A lone tryptophan sat among lysines and glutamates on the strands that formed this binding site. The target was a clan AA aspartic protease from Thermoprotei, possibly just one domain of it, and the binder was an antibody Fv.

Target: MKYKYDENIKPPMPKIVAKIWTPKMGDFELELMVDTGFSGEVLIPYHLYDELKLTLLEVPDKYFGILPVGIPIILHTAITEVSIGELKFKVHVHSHPLISKRLAGRKLLNQLKILLNGPKKELEIL

Starting Fv: VH: QVQLQESGPGLVKPSETLSLTCTVSGSSLSNNSFHWVRQPPGKGLEGLGVIYGDGSTYYNSALMSRVTISKDNSKSQVSLKMSSLTAADTAVYYCARRRGFENIGVWGQGTTVTVSS VL: DIQMTQSPSSLSASLGDRVTISCSASQGISDFLNWYQQKPDGTVKLLIYYADNLASGVPSRFSGSGSGTDYTLTISSLQPEDIATYYCQQRRRLTPTFGGGTKLEIK

Folding the sequences together gives this model.
């Protein structure tokens, strides 16, 4: 399975396409930037998290994140399933009103064999 | 309460195409995946394929050249077509629904298909 | 496709017995494993989802366990209504596959 980098970002950024199961829309497809600096599984903007009714899947456990300036925050966290290619994963989907990014983090990425082909600007899941 | 009901011909001739319909009540098709499963006489369950809420389809690799699954949201129906029938395709055919990881699977009662000349 | 192997293929046990049925996957399935009960009249019901979660309305004598490639369904005290064939199913891939089934009979 191969995905093109996002070339609207400079330098171009590797991304994957995932389908997230949501209460409102069922399977919902979106692009996630590959970010080994994010320790979680999936991070999405709060307006999307709220629109898709992921709040109905929230768990009582507290999860913390750190904004780029070092400020700690408490993340909204839902548990759902995502598919990447033909594989299913049970994931934590995190969000917060101050978050605008869509990320795939290490806890998800460590479950994949990923080849970054920089010259072709392609990400391949093996 | 969600209910699934399979319908179609009970007797079909070899080389013909099987068409089955699963009528879904009490649930939207768009938030769910729907599976077709068959069981030959005296044998186990065999998955034929699945249609997901977004309309994407995935099929049993041994049967994928002969099987097509589709849905009609307006009629709340999920359909199975299987071409080039042989006697080995004689089975009870089930449809089943799955909603996310939270929901309990719902099965139809099955419909018997006999492939005979 | 991920191949699922169930054992035993048939089992005879007495009322009140603890019954264990095994399911093995050809590769890791990360707890994406369901157990189904098929009654003699052909009706099929979900028992266990995600390896160890009891489906709604299923008696607590049923439980699931396991991880990776190896999973187990347990009935802690066999009851007359548990006469059925039991199937495991993986859904780690978007094309799910079933085990061969285990026919359970009462002695």

Every structure and change in binding described here came from computation, and none was measured at the bench. Numbering runs sequentially along each chain; antibody residues are marked heavy or light, and the rest are the target's.

At the outset, the heavy loops faced that tryptophan, W21, along with K19 and the turn leading to D27. The light loops covered E81 and the stretch from E86 to K90. The starting Fv served as the current lead.

The first step combined heavy Y52D/G100N with light F32L. Heavy Y52 had rested on K88, heavy G100 had grazed W21, and light F32 had covered E81, K88, F89 and K90. Against the current lead, predicted binding was far weaker. No reliable pose emerged; losing two aromatic rings may have cost packing, but the swaps could not be separated.

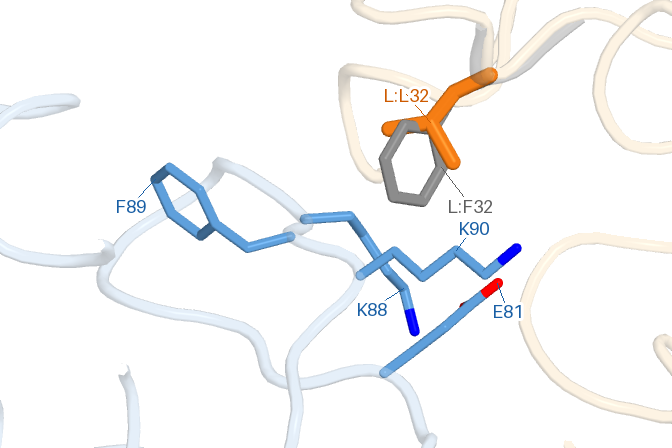
Light F32L, overlaid on the earlier pose near E81 and K88 to K90, with the old side chain gray, the new orange and target residues blue. These views use one predicted model apiece and draw its polar contacts as dashes; the description keeps to bonds found in a majority of the models.

Next came heavy N31S with light R92Y. The asparagine had hydrogen-bonded to W21 and the backbone of P23 and G26, while the CDR-L3 arginine lay on L87 and F89 and bonded to the K88 backbone. According to the prediction, the variant bound far worse. Without a dependable pose, neither swap could be singled out.

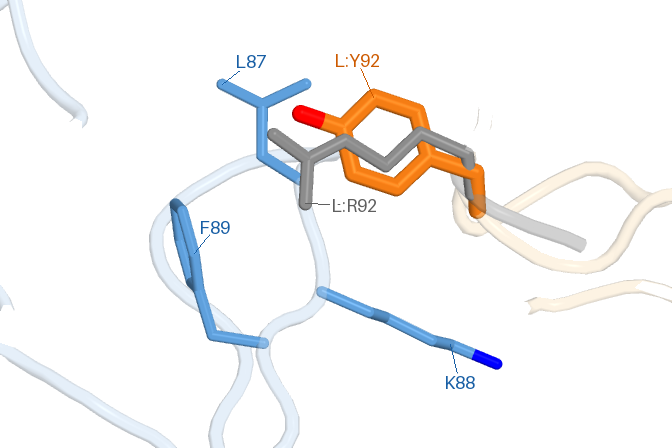
Light R92Y beside target L87, K88 and F89.

Heavy N31L/G53W replaced the same asparagine and a CDR-H2 glycine that just brushed D27. Under these swaps, the interface was expected to become much weaker. The complex could not be modelled reliably, though two bulky, greasy side chains may have suited this polar turn poorly.

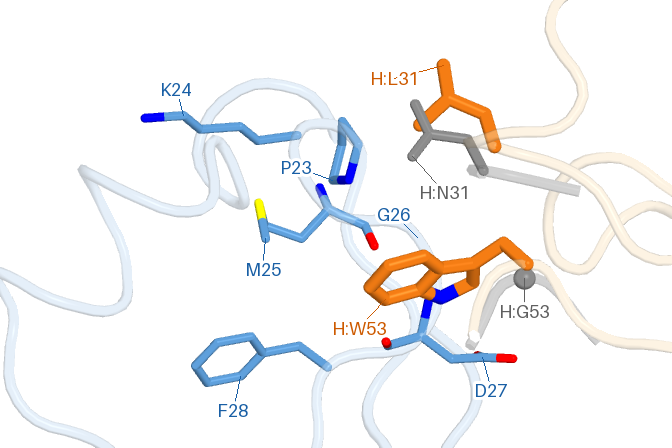
Heavy N31L/G53W along target P23 to F28.

Light Y50L/R91L/L94G altered a tyrosine on K90, an arginine salt-bridged to E81 and a leucine against E86 and K88. The combination seemed to hurt predicted binding badly. It gave no trustworthy pose, perhaps because a charge pair and side-chain packing were given up together.

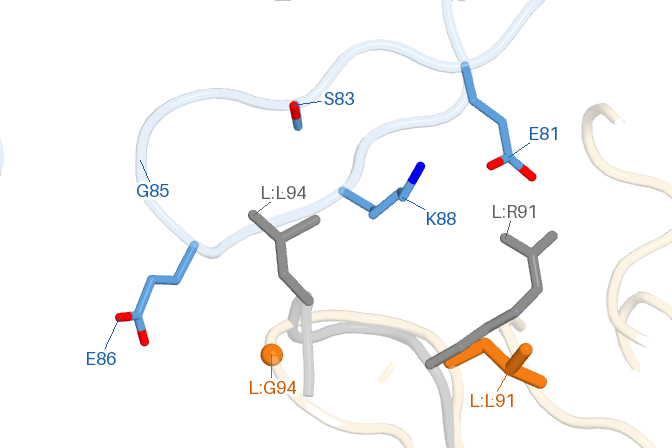
Light R91L/L94G, overlaid on the earlier pose near target E81, S83, E86 and K88.

Light L94I changed only that leucine, which also made a main-chain hydrogen bond with E86. Compared with the current lead, it was predicted to bind more strongly. The isoleucine kept the bond and packed on S83 and E86, so its branching near the backbone probably fitted this turn better. Heavy N31 also rearranged its contacts, and heavy Y52 reached K19. This became the current lead.

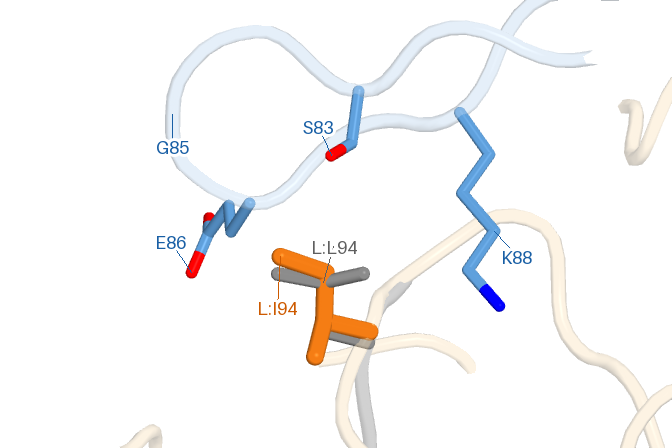
Light L94I among target S83, G85, E86 and K88.

Light R92Y was then tried alone, replacing the arginine that touched F89 and held the K88 backbone through both its main chain and its side chain. The prediction had it binding far worse. There was no credible pose to inspect, but I suspect the tyrosine could not reproduce the arginine's side-chain hydrogen bond.

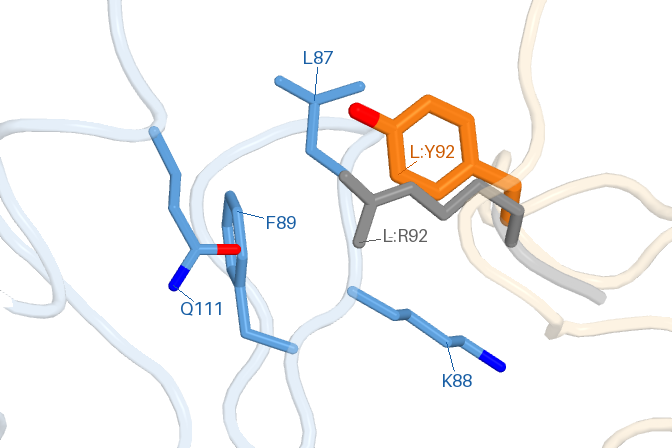
Light R92Y with target L87, K88, F89 and Q111.

Heavy N31S/Y52Q/G53S followed. Heavy N31 had contacted M25 and G26, heavy Y52 had leaned on K19 and D27, and heavy G53 had no stable partner. With these swaps, the modelled interface became stronger. Heavy S31 stayed on M25, heavy Q52 and Y58 hydrogen-bonded to K19, and heavy S53 bonded to the M25 backbone. Compact polar groups apparently suited this patch, although no swap could claim the gain alone. All three were carried into the current lead.

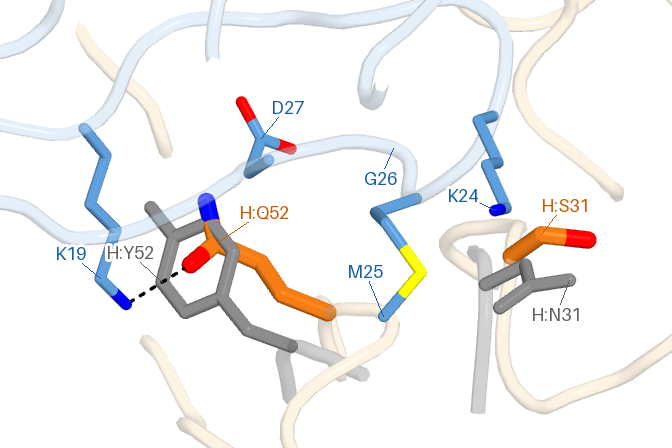
Heavy N31S/Y52Q near target K19 and K24 to D27.

Light Y50N/R91N/R92I replaced the tyrosine, now bonded to E81 as well as lying on K90, and the arginines holding E81 and the K88 backbone. Together they appeared very damaging to predicted binding. No pose was convincing, plausibly because several polar anchors went at once.

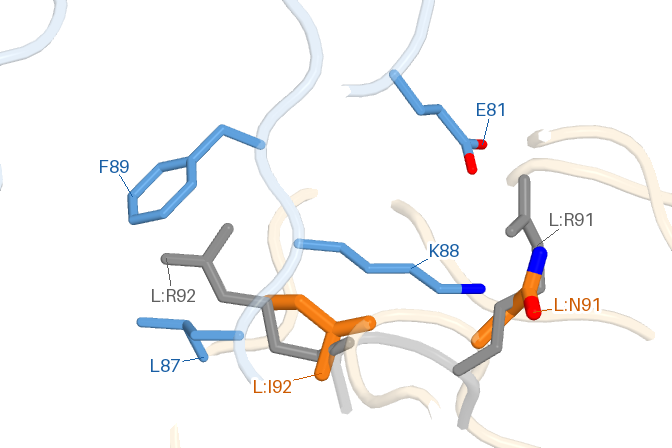
Light R91N/R92I, overlaid on the earlier pose near target E81 and L87 to F89.

Light Y50V changed just that CDR-L2 tyrosine between E81 and K90. Relative to the current lead, computed binding was far weaker. The valine made no lasting contact, and heavy R98 and F101 came off W21. Valine presumably lacked both the reach to cover the lysine and a hydroxyl for the glutamate.

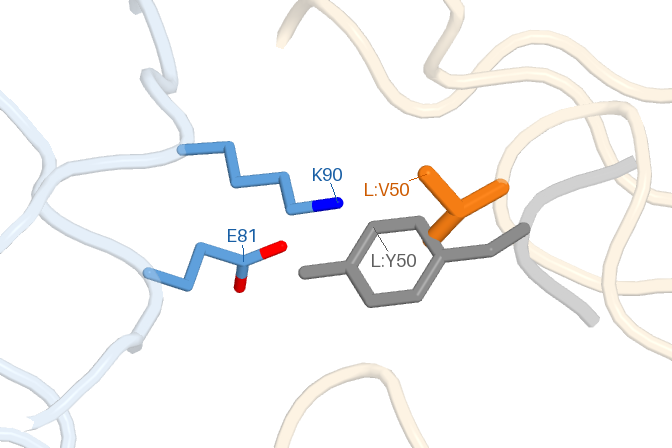
Light Y50V opposite target E81 and K90.

Heavy S31K with light R92Y exchanged the serine on M25 and the arginine at L87 and K88. By the prediction, this variant bound much worse. The tyrosine kept the L87 packing and the main-chain bond to K88 but lost the side-chain bond, consistent with that bond mattering. The lysine's backbone bonded to W21, while heavy S53 and Y58 lost their bonds to M25 and K19, so both swaps may have contributed.

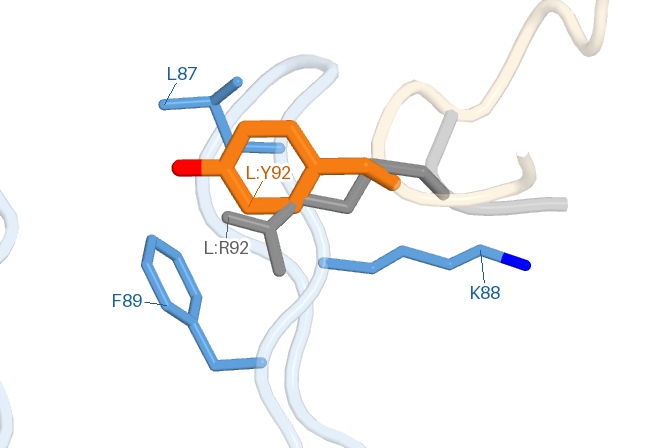
Light R92Y next to target L87, K88 and F89.

Heavy S31Y/S33N came with light I94Y. The serines had touched M25 and skimmed D27, respectively, and the isoleucine had packed on S83, E86 and K88. Under this set, the interface was expected to weaken greatly. Heavy Y31 spread over K24 to G26 and light Y94 bonded to S83, but the main-chain bond to E86 disappeared, as did the bonds from heavy Q52 to K19 and heavy S53 to M25. The larger rings may have pushed the loops out of register.

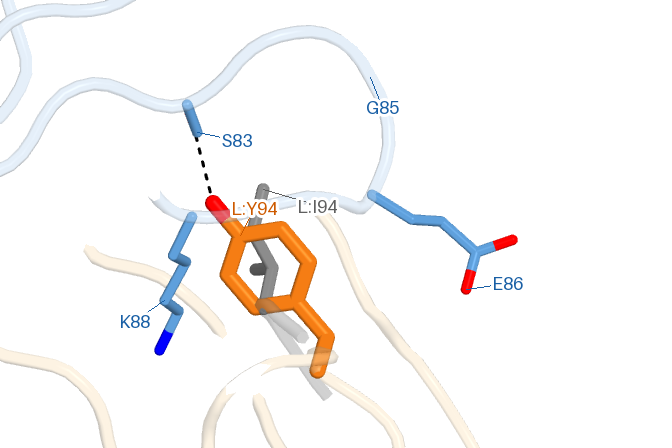
Light I94Y among target S83, G85, E86 and K88.

Light Y50L/R92S removed the ring on E81 and K90 and the arginine gripping the K88 backbone. The pair looked very harmful to predicted binding. It yielded no reliable pose, in keeping with the losses seen when each position was changed alone.

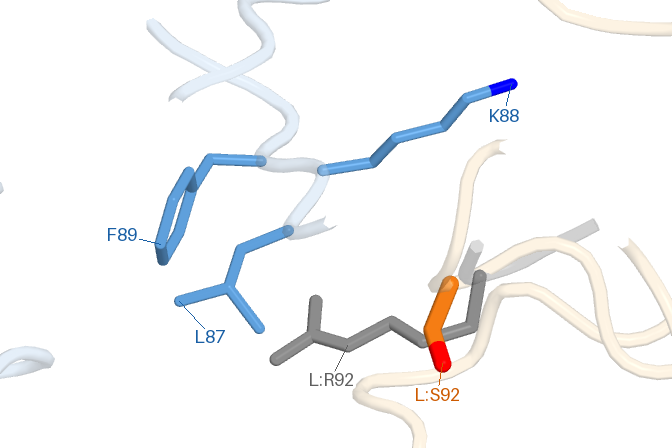
Light R92S beside target L87, K88 and F89.

Heavy Q52F with light R91H replaced the glutamine bonded to K19 and the arginine paired with E81. Set against the current lead, predicted binding was far weaker. The pose was too uncertain to read, but phenylalanine cannot accept the glutamine's hydrogen bond, and a mostly neutral histidine would pair poorly with glutamate.

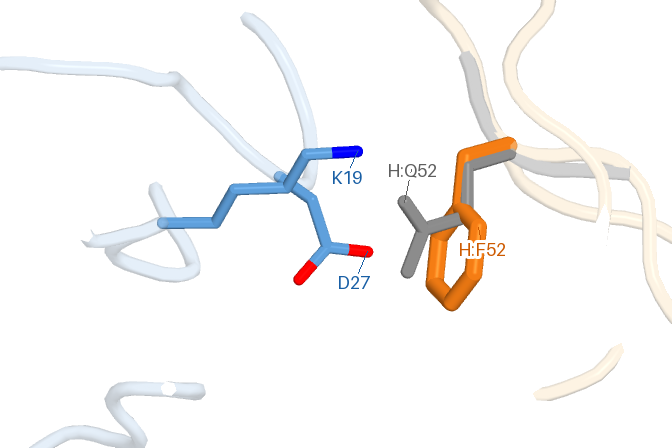
Heavy Q52F, overlaid on the earlier pose near target K19 and D27.

Heavy D54T/N103E changed an aspartate salt-bridged to K19 and a CDR-H3 asparagine that scarcely reached K88. According to the prediction, the variant bound better. The threonine packed on D27, and the glutamate formed a salt bridge with K88. Moving the negative charge may have helped twice, taking it away from acidic D27 and giving a partner to a lysine crowded by antibody arginines, though neither swap was tested alone. Both joined the current lead.

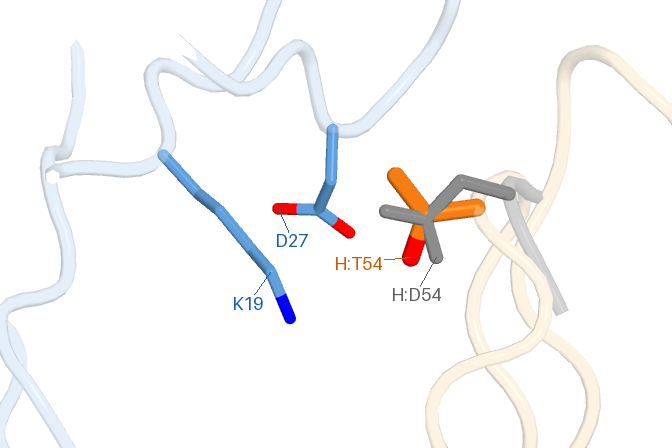
Heavy D54T near target K19 and D27.

Heavy S53F replaced the serine bonded to the backbone of M25 and D27. With it, the modelled interface became weaker. The ring packed on K19, D27, F28 and E29, but the serine's bonds were gone and heavy S31 left M25 and G26. The added surface apparently did not repay those losses.

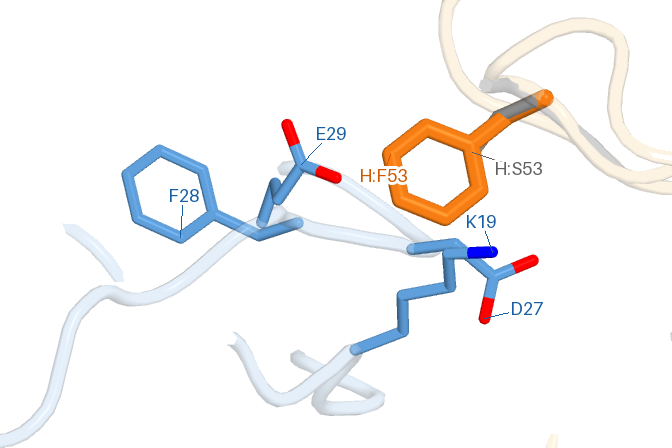
Heavy S53F near target K19 and D27 to E29, with the old binder overlaid on the new pose.

Heavy G100F/F101S was combined with light R91D. The glycine had grazed W21, the phenylalanine had packed on W21, T80 and E81, and the arginine had paired with E81 while sitting close to K88. The set seemed to make little difference to predicted binding. Heavy F100 took over the ring's contacts and added I79, while heavy S101 had no steady partner. Light D91 paired with K88 in place of heavy E103 but lay near the like-charged E81. Gains and losses probably cancelled, and the current lead stayed.

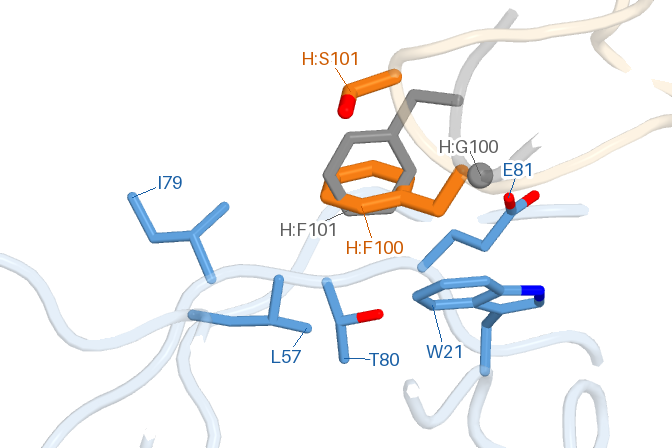
Heavy G100F/F101S near target W21, L57 and I79 to E81.

The best design overall carried heavy N31S/Y52Q/G53S/D54T/N103E and light L94I. It had a confidently modelled interface and was predicted to bind far better than the start.

Final Fv: VH: QVQLQESGPGLVKPSETLSLTCTVSGSSLSSNSFHWVRQPPGKGLEGLGVIQSTGSTYYNSALMSRVTISKDNSKSQVSLKMSSLTAADTAVYYCARRRGFEEIGVWGQGTTVTVSS VL: DIQMTQSPSSLSASLGDRVTISCSASQGISDFLNWYQQKPDGTVKLLIYYADNLASGVPSRFSGSGSGTDYTLTISSLQPEDIATYYCQQRRRITPTFGGGTKLEIK

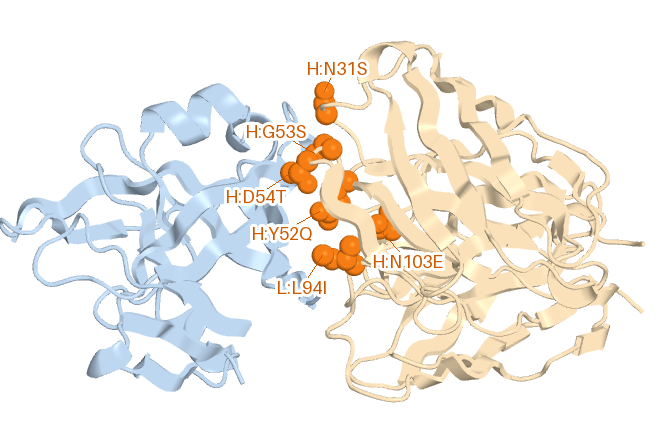
The final complex, with the target pale blue, the binder pale orange and side chains that differ from the start as orange spheres.

For this target, the predictions favored a firm light-chain hold on E81 to K90: tyrosine at light 50 for E81 and K90, arginine at light 92 for the K88 backbone, and isoleucine at light 94 against S83 and E86. The evidence for keeping light F32 and R91 was less direct, since they changed only in combinations, and one carrying aspartate at light 91 was tolerated.

On the heavy side, the predictions favored compact polar residues at 31 and 52 to 54, facing K19 and M25 to D27. They also leaned toward an aromatic ring at heavy 100 or 101 over W21, and an acid within reach of K88, supplied by heavy E103. They argued against shrinking light Y50, replacing light R92, or trading hydrogen bonds to the target's backbone for bulk, as at heavy 53.